User: What surface does this antibody Fv cover on its target, an EFG/EF2 translation elongation factor domain-containing protein from Actinomycetes?

Target sequence: MTEPRRFPPHPIRGVHVLRVPRGNCAPYINVTLDFEPAPEGFVFEAVDGVLDDWEWPEDVPSFLNHLVAGIEEELRHEDYGVVVATRAVLRHARAHQVDSGEYSFMLGGKYAVQEALGRAFGLTRRERGLH

Starting Fv: VH: EVQLVESGGGLVQPGGSLRLSCAASGFTFRRYTMHWVRQAPGKGLEWVASILVPIGAASYADSVKGRFTISADTSKNTAYLQMNSLRAEDTAVYYCARGGSKRAFIINNLYLAYWGQGTLVTVSS VL: DIQMTQSPSSLSASVGDRVTITCRASQSVSFNYVAWYQQKPGKAPKLLIYSTSSLASGVPSRFSGSRSGTDFTLTISSLQPEDFATYYCQQNSGFLVLTFGQGTKVELK

This is the structural model for those sequences.
Amino acid sequence: MTEPRRFPPHPIRGVHVLRVPRGNCAPYINVTLDFEPAPEGFVFEAVDGVLDDWEWPEDVPSFLNHLVAGIEEELRHEDYGVVVATRAVLRHARAHQVDSGEYSFMLGGKYAVQEALGRAFGLTRRERGLH
Amino acid sequence: EVQLVESGGGLVQPGGSLRLSCAASGFTFRRYTMHWVRQAPGKGLEWVASILVPIGAASYADSVKGRFTISADTSKNTAYLQMNSLRAEDTAVYYCARGGSKRAFIINNLYLAYWGQGTLVTVSS
Amino acid sequence: DIQMTQSPSSLSASVGDRVTITCRASQSVSFNYVAWYQQKPGKAPKLLIYSTSSLASGVPSRFSGSRSGTDFTLTISSLQPEDFATYYCQQNSGFLVLTFGQGTKVELK
């Protein structure tokens, strides 16, 4: 058995996921995450002030839970074969009242992991086999 | 030194209301999470409510949702628990606690590093 | 709805014994971290272990925490007279949502 790779192998910072709807019913996604090595397991943190401009604090629990769920679900995808030892740090998040929601934040988490894996190991650039 | 001092407990009739206070000192109050945990006589610990002080986002146990409200006043370094429509099963010692993280928002690894000594709420006819 | 099942509910032990308490999450929504608390009669709980295995400040090294799958374990390597107390595990099961185990009472044999 080859040695399992730890994610992330080194700090991966400034992972920005931006999706802006263009005449389709696509979700608005705008999150920026850092992925840092942790001794074990998974921790999710946010920097001070990241949500200060958020107009609807009541949405924060649901949106962030779905962001975290998206991150964790993507990291568990067996094709990557990584050992999760990760501190995810939310640096920026923005929502659109109409085009953002639980699903958009879940997608934001998944896309952020895909980008970070690409930076670490080149995994996200392989479109074949991910369908 | 971190200190948390609960007050406002007492005897109240079923259907009544009571407001608990948790006065905090020794840390930057606006940067942490605050929590209420209760313990009925002879029973275990039960989480009641939590608030993320910087933005006021709150969560509640199902047993109190719609009846209890957690809040925080950063000008007074005080967290509150407004308890309405009280029932006999709400009888407990109520502890306030502060989250342990030095960062403002830990979402899946919250733990309660500091506890007050509790205040007794008795709901009885 | 996440539950923490703690076992045993009580145990009797002598000073010097090795004591092991287990806490199992009923379902995982995320990668789990567990905290452990000690509570003596008439006192507030005290944090012992955070993040599954990290000792809180001032906690003796005879306390340790570990994990195997969904099972989390608190171990006291050599029980001392001051360790007779009730112990609780706790998980952060969602944004600002906490769940406690039912408790384990450790009594002098």
């Amino acid at each position: 058995m080859t040695e399992p790779r730890r994610f992330p192998p080194h700090p991966i910072r400034g992972v920005h996921v931006l999706r802006v709807p263009r005449g389709n019913c696509a979700p608005y996604i705008n999150v920026t995450l850092d992925f840092e090595p942790a001794p074990e397991g998974f921790v999710f943190e946010a920097v001070d002030g990241v949500l200060d401009d958020w107009e609807w604090p009541e949405d924060v629990p649901s949106f962030l839970n779905h962001l975290v769920a998206g991150i964790e679900e993507e990291l568990r995808h067996e094709d990557y074969g990584v050992v999760v030892a990760t501190r995810a740090v939310l640096r920026h998040a923005r929502a659109h009242q109409v085009d953002s929601g639980e699903y958009s934040f879940m997608l934001g988490g998944k896309y952020a992991v895909q980008e970070a894996l690409g930076r670490a190991f080149g995994l996200t650039r392989r479109e074949r086999g991910l369908h | 030194e971190v200190q948390l001092v609960e007050s406002g407990g007492g005897l109240v009739q079923p259907g009544g209301s009571l407001r608990l206070s948790c006065a905090a000192s020794g840390f930057t109050f606006r940067r942490y999470t605050m929590h209420w945990v209760r313990q009925a006589p002879g029973k275990g610990l039960e989480w009641v409510a939590s608030i993320l002080v910087p933005i006021g986002a709150a969560s509640y146990a199902d047993s109190v949702k719609g009846r209890f409200t957690i809040s925080a006043d950063t000008s007074k370094n005080t967290a509150y628990l407004q308890m309405n429509s009280l029932r006999a099963e709400d009888t407990a010692v109520y502890y306030c606690a502060r989250g342990g993280s030095k960062r403002a928002f830990i979402i899946n690894n919250l733990y309660l590093a500091y506890w007050g000594q509790g205040t007794l709420v008795t709901v009885s006819s | 709805d996440i539950q923490m099942t703690q076992s045993p509910s009580s145990l009797s032990a002598s000073v010097g014994d090795r004591v092991t308490i287990t806490c199992r999450a009923s379902q995982s929504v995320s990668f789990n971290y567990v905290a452990w608390y000690q509570q003596k009669p008439g006192k507030a709980p005290k944090l012992l272990i955070y993040s599954t295995s990290s000792l809180a400040s001032g906690v003796p090294s005879r306390f340790s925490g570990s994990r195997s799958g969904t099972d989390f374990t608190l171990t006291i390597s050599s029980l001392q007279p001051e360790d007779f107390a009730t112990y609780y595990c706790q998980q952060n099961s969602g944004f600002l949502v906490l769940t406690f185990g039912q408790g384990t009472k450790v009594e002098l044999k």

Expert: It covers the strand from Phe42 to Ala46, the flanking loops, and helices bearing Leu51, Val60, Leu64 and Glu72. Numbering is sequential along each chain. Binder residues are marked VH or VL, and unmarked ones are the target's. All structures and outcomes here are computed predictions, not laboratory measurements.

User: The first trial is VL p.Tyr33Phe. The tyrosine hydrogen-bonds to the Glu40 and Phe42 backbone and rests against Gly41, Phe42 and Val43. What happens?

Expert: The calculation is indifferent, so the start remains the running best. Phenylalanine loses the hydrogen bonds but still meets Phe42 and Val43, suggesting the hydroxyl is dispensable.

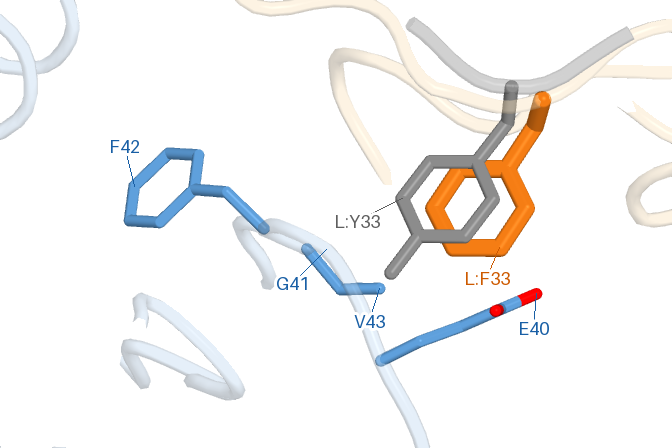
VL p.Tyr33Phe beside Glu40 to Val43, with the old side chain gray, the new one orange and target residues blue. Throughout, dashed lines are the polar contacts of just the one model drawn; only those that persist from model to model count as bonds in the text.

User: What about VH p.Phe105Ile? This CDR-H3 phenylalanine contacts Ala46 and Val50, and pairs backbone to backbone with Ala46.

Expert: It is predicted to stabilize the complex and becomes the running best. Isoleucine keeps both Ala46 interactions and trades Val50 for Leu51. A compact, branched side chain may fit better here, and it suits a strand-like backbone.

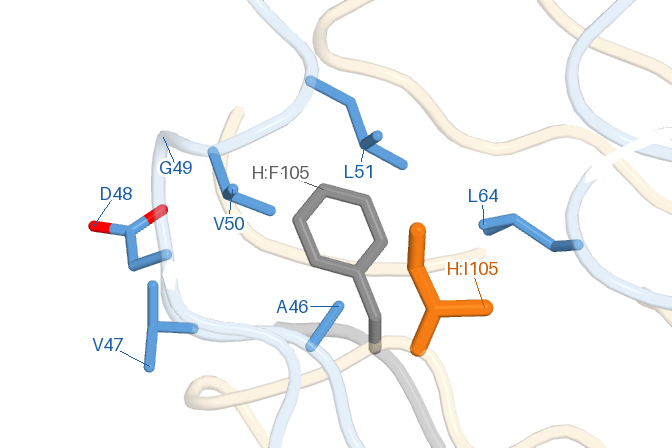
VH p.Phe105Ile with Ala46, Val50 and Leu51.

User: Next is VH p.Arg103Lys + VH p.Asn108Tyr + VL p.Gly94Pro. The arginine forms a salt bridge with Glu45 near Arg87 and Arg91, the asparagine hydrogen-bonds to the Phe42 and Phe44 backbone, and the glycine grazes Asn65.

Expert: Predicted stability is about level, and none is kept. Lysine makes no lasting contact, and proline only brushes Asn65. Tyrosine lies against Phe42, Phe44 and Val68 with a backbone bond to Phe44, while VH Asn109 takes up bonding to Phe42. Gains and losses may cancel.

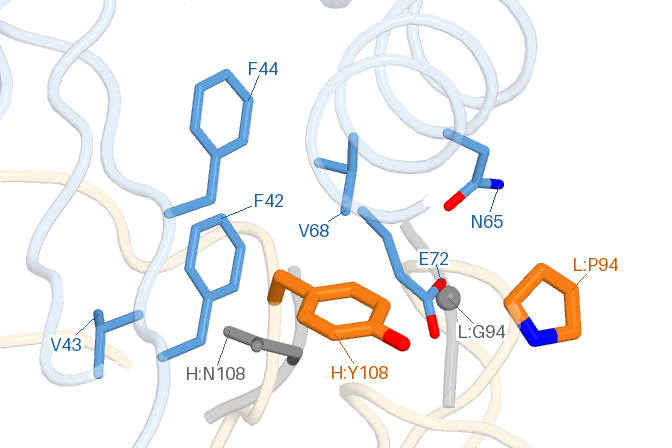
VH p.Asn108Tyr and VL p.Gly94Pro with Phe42, Phe44, Asn65 and Val68.

User: And VH p.Pro54Lys, where the CDR-H2 proline has no stable contact?

Expert: The calculation shows no real preference, so proline stays. Lysine forms salt bridges with Asp48 and Asp52, but exposed ion pairs may barely repay the cost of shedding water.

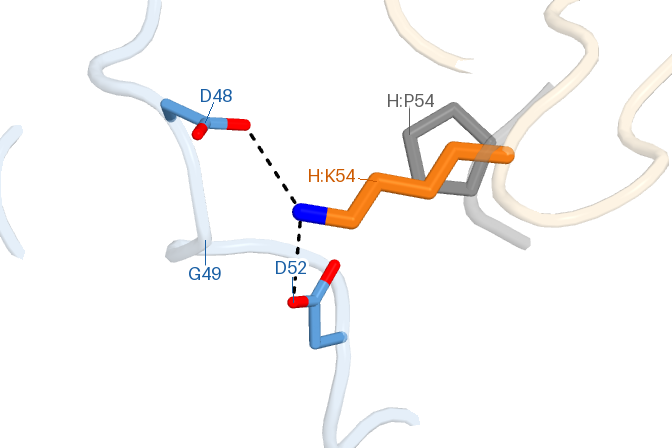
VH p.Pro54Lys near Asp48 and Asp52.

User: How does VH p.Asn108Asp fare? Besides bonding to the strand's backbone, the asparagine touches Phe42 and Val43.

Expert: It is strongly disfavored by the calculation and dropped. No reliable binding arrangement emerges. Aspartate cannot donate hydrogen bonds as an amide does, and probably sets a negative charge against backbone carbonyls.

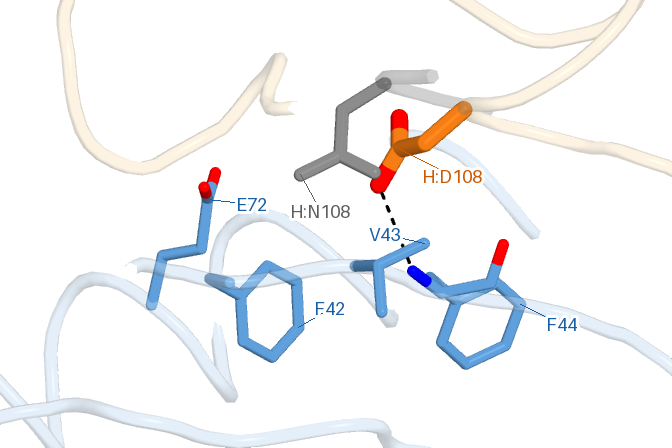
VH p.Asn108Asp with Phe42, Val43 and Phe44.

User: Consider VL p.Phe95Arg. This CDR-L3 ring sits against Val60, Pro61 and Leu64, and its backbone bonds to Asn65.

Expert: The edit is predicted to destabilize the complex greatly and is rejected. The binder's placement becomes uncertain, plausibly because a charged group suits this hydrophobic patch poorly.

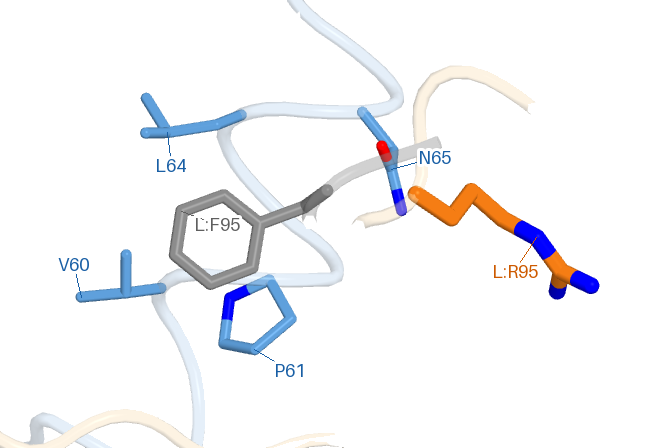
VL p.Phe95Arg laid onto the earlier design's pose, with Val60, Pro61, Leu64 and Asn65.

User: VL p.Ser30Tyr replaces a CDR-L1 serine that hydrogen-bonds to Arg76. What follows?

Expert: Little changes in predicted stability, and serine stays. Tyrosine leans against Arg76, apparently exchanging one modest interaction for another.

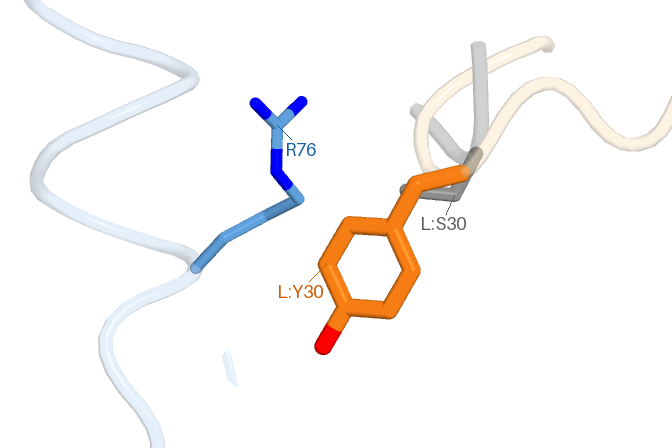
VL p.Ser30Tyr beside Arg76.

User: What about VL p.Phe95His, at the ring covering Val60, Pro61 and Leu64?

Expert: The calculation disfavors it heavily, so phenylalanine remains. Again the binder finds no dependable position. Histidine is aromatic but smaller and more polar, so both substitutions point to a need for nonpolar bulk.

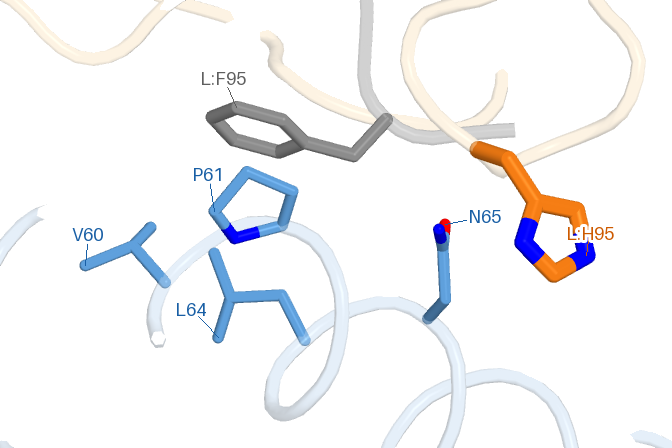
VL p.Phe95His laid onto the earlier design's pose, with Val60, Pro61, Leu64 and Asn65.

User: Next comes VH p.Ile55Phe, where isoleucine contacts Leu51 and Val60.

Expert: This is predicted to destabilize the complex and is discarded. The ring keeps those neighbors and adds Asp52 and Pro57, but VH Ala104 loses Glu45 and VL Ser30 loses Arg76. Its bulk may nudge the binder out of place.

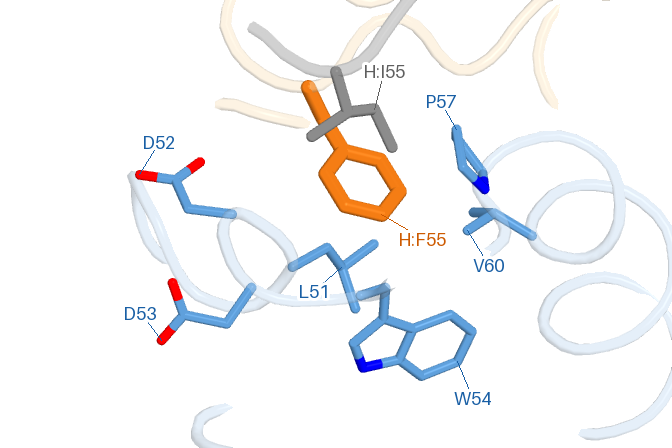
VH p.Ile55Phe with Leu51, Asp52, Pro57 and Val60.

User: And VH p.Arg103Gln? The arginine pairs with Glu45, close to Arg87 and Arg91.

Expert: The trial is neutral in the calculation, and arginine stays. Glutamine holds no lasting contact. Losing the salt bridge may be offset by relieving the like-charge repulsion.

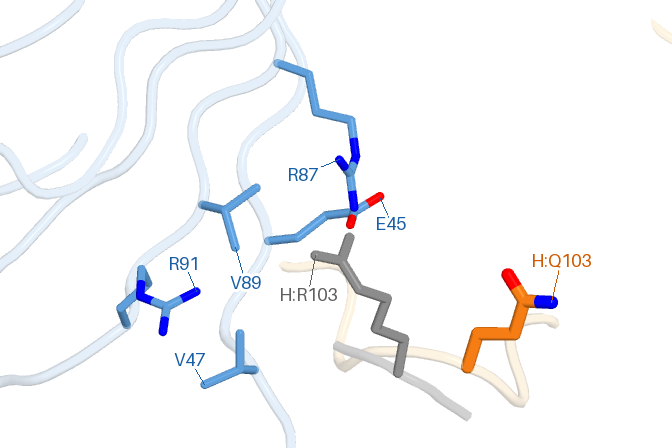
VH p.Arg103Gln with Glu45, Arg87 and Arg91.

User: Next door is VH p.Ala104Arg, where alanine touches Glu45.

Expert: The calculation favors it, making it the running best. Arginine forms salt bridges with Glu36 and Glu45 and lies along Glu45 and Val89, while VH Arg30 gains a bridge to Asp48. These gains seem to outweigh repulsion from Arg13, Arg87 and Arg91.

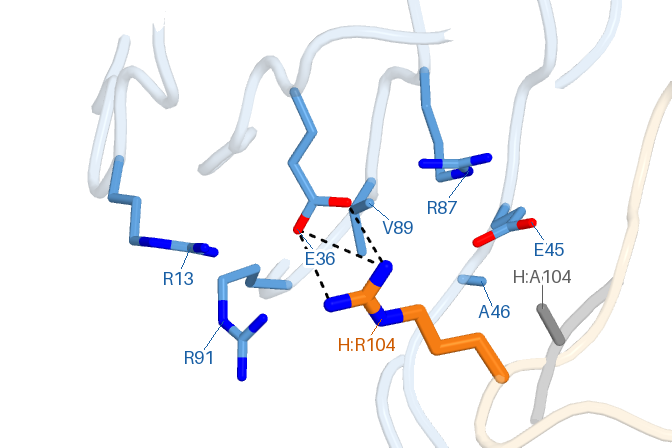
VH p.Ala104Arg with Glu36, Glu45, Val89 and neighboring target arginines.

User: What does VH p.Pro54Ser do? The proline now just brushes Asp52.

Expert: It is predicted to stabilize the complex and is carried forward. Serine also only skims Asp52, though VH Arg104 is no longer close to Arg13. The local contacts do not explain the gain.

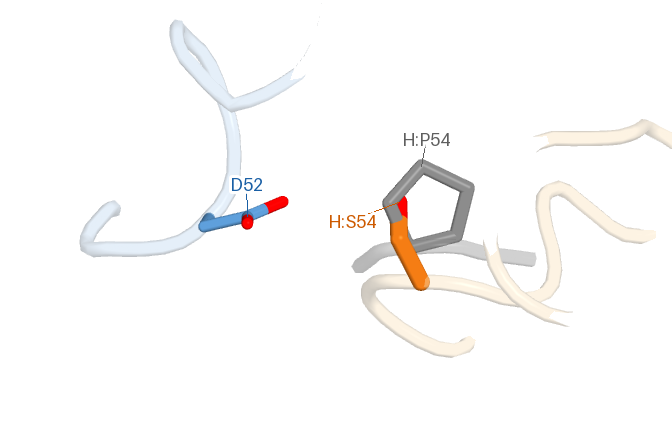
VH p.Pro54Ser beside Asp52.

User: Now take VH p.Ile55Val + VH p.Ile106Pro + VL p.Val29Ser. VH Ile55 contacts Leu51, Asp52 and Val60, VH Ile106 grazes Phe44 and Glu45, and VL Val29 grazes Glu72.

Expert: The set is favored by the calculation, and all join the running best. Valine meets Leu51 and Pro57, proline skims Phe44, and serine hydrogen-bonds to Arg76. VH Arg104 gains Val47 and leaves Glu36 and Arg87. Less bulk, a stiffer loop or the new bond could help, but no edit can be credited alone.

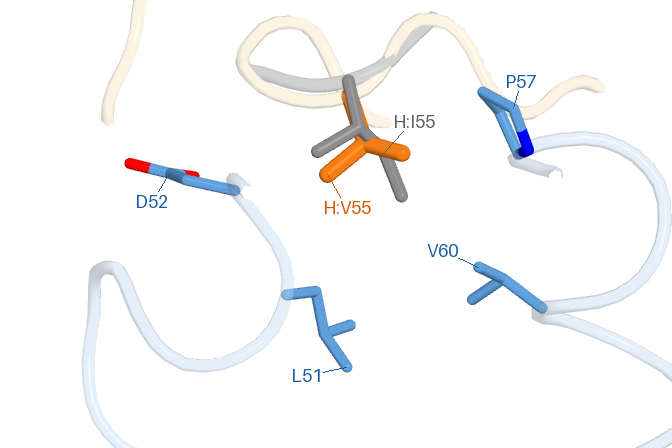
VH p.Ile55Val with Leu51, Asp52, Pro57 and Val60.

User: What about VH p.Ala58Thr + VH p.Gly99Asp + VL p.Asn92Gln? None of the old residues has a persistent target contact.

Expert: Together they are predicted to stabilize the complex, and they are kept. Of the new residues only threonine reaches the target, brushing Pro61. VH Arg104 regains Glu36 and VL Ser30 bonds to Glu72, while some nonpolar contacts vanish. The effect may be indirect, through loop shape, and cannot be assigned to one edit.

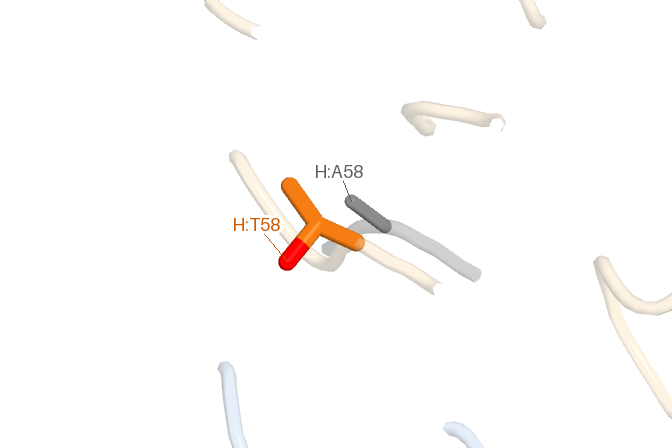
VH p.Ala58Thr, with no target residue close enough to be drawn.

User: And VH p.Ser54Asn, where serine lightly touches Asp52?

Expert: The calculation rates the two about equally, so serine stays. Asparagine hydrogen-bonds to Asp52, but VH Arg30 loses its salt bridge there, perhaps an even trade.

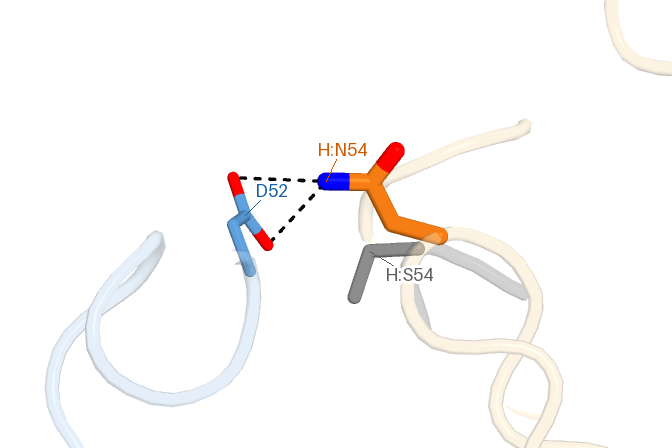
VH p.Ser54Asn beside Asp52.

User: Consider VH p.Val55Arg + VL p.Ser29Arg + VL p.Gly94Pro. Valine contacts Leu51 and Pro57, while serine now grazes Glu72 and glycine grazes Asn65.

Expert: The combination is disfavored by the calculation and set aside. VH Arg55 bonds to the Leu51 and Trp54 backbone, VL Arg29 pairs with Glu72 near Arg76, and proline presses against Asn65. VL Ser30 switches from Glu72 to Arg76. Crowding at VH 55 would echo the phenylalanine trial, but the cause is not isolated.

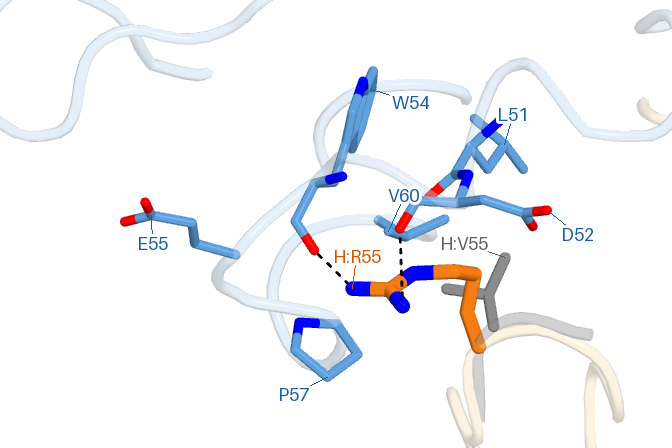
VH p.Val55Arg with Leu51, Asp52, Trp54 and Pro57.

User: How about VH p.Asn108Phe? The asparagine bonds to the Phe42 and Phe44 backbone and touches Val43 and Phe44.

Expert: It is predicted to destabilize the complex, so asparagine stays. The ring contacts Phe42 and Val68 and has a backbone bond to Phe44. VH Asn109 picks up the Phe42 backbone, but VL Tyr33 loses it. A ring probably replaces the amide imperfectly, and the earlier tyrosine broke even only alongside other edits.

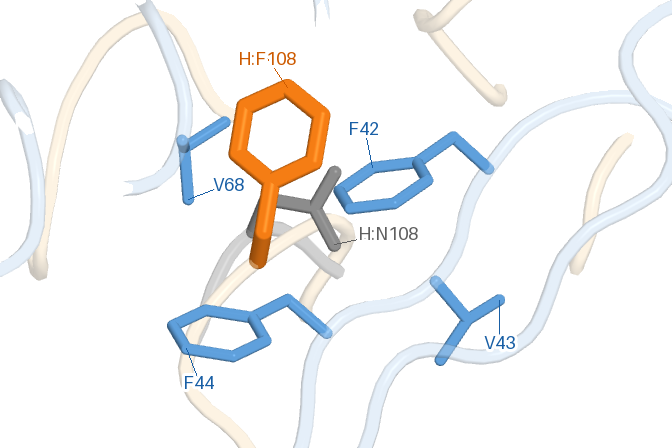
VH p.Asn108Phe with Phe42, Val43, Phe44 and Val68.

User: Which design is best overall, and what does this target want?

Expert: The best carries VH p.Pro54Ser + p.Ile55Val + p.Ala58Thr + p.Gly99Asp + p.Ala104Arg + p.Phe105Ile + p.Ile106Pro and VL p.Val29Ser + p.Asn92Gln. The calculation favors it strongly over the start and models its interface with confidence.

Its sequences: VH: EVQLVESGGGLVQPGGSLRLSCAASGFTFRRYTMHWVRQAPGKGLEWVASILVSVGATSYADSVKGRFTISADTSKNTAYLQMNSLRAEDTAVYYCARDGSKRRIPINNLYLAYWGQGTLVTVSS VL: DIQMTQSPSSLSASVGDRVTITCRASQSSSFNYVAWYQQKPGKAPKLLIYSTSSLASGVPSRFSGSRSGTDFTLTISSLQPEDFATYYCQQQSGFLVLTFGQGTKVELK

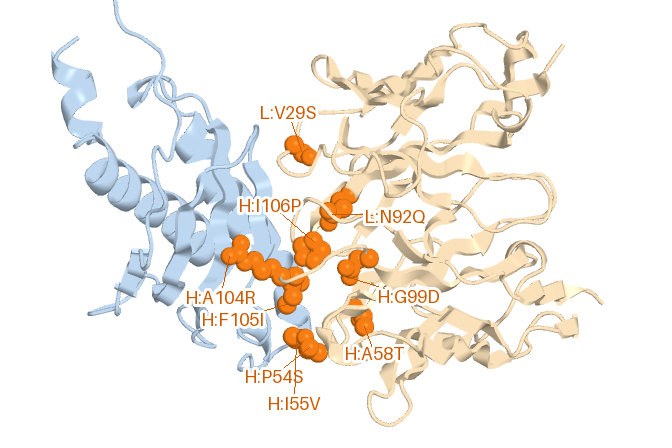
The whole final complex, with the target pale blue, the binder pale orange and side chains that differ from the start as orange spheres.

The predictions favor a CDR-H3 that pairs with the target strand, with VH Ile105 and VH Ile107 bonding backbone to backbone with Ala46 and Phe44. They prefer isoleucine to phenylalanine at VH 105, asparagine's neutral amide at VH 108, and arginine at VH 104 to reach Glu36 and Glu45.

On the helices they favor a hydrophobic ring at VL 95, over Pro61 and Leu64, and a compact aliphatic residue at VH 55, against Leu51. Serine beats proline at VH 54. VH Arg30 and VH Arg31 pair with Asp48, though neither is varied, while VH 103, VL 30 and the VL Tyr33 hydroxyl appear more forgiving.

The predictions argue against polar or charged residues at VL 95, aspartate or phenylalanine at VH 108, and bulk at VH 55. Extra contacts alone do not reliably improve predicted binding.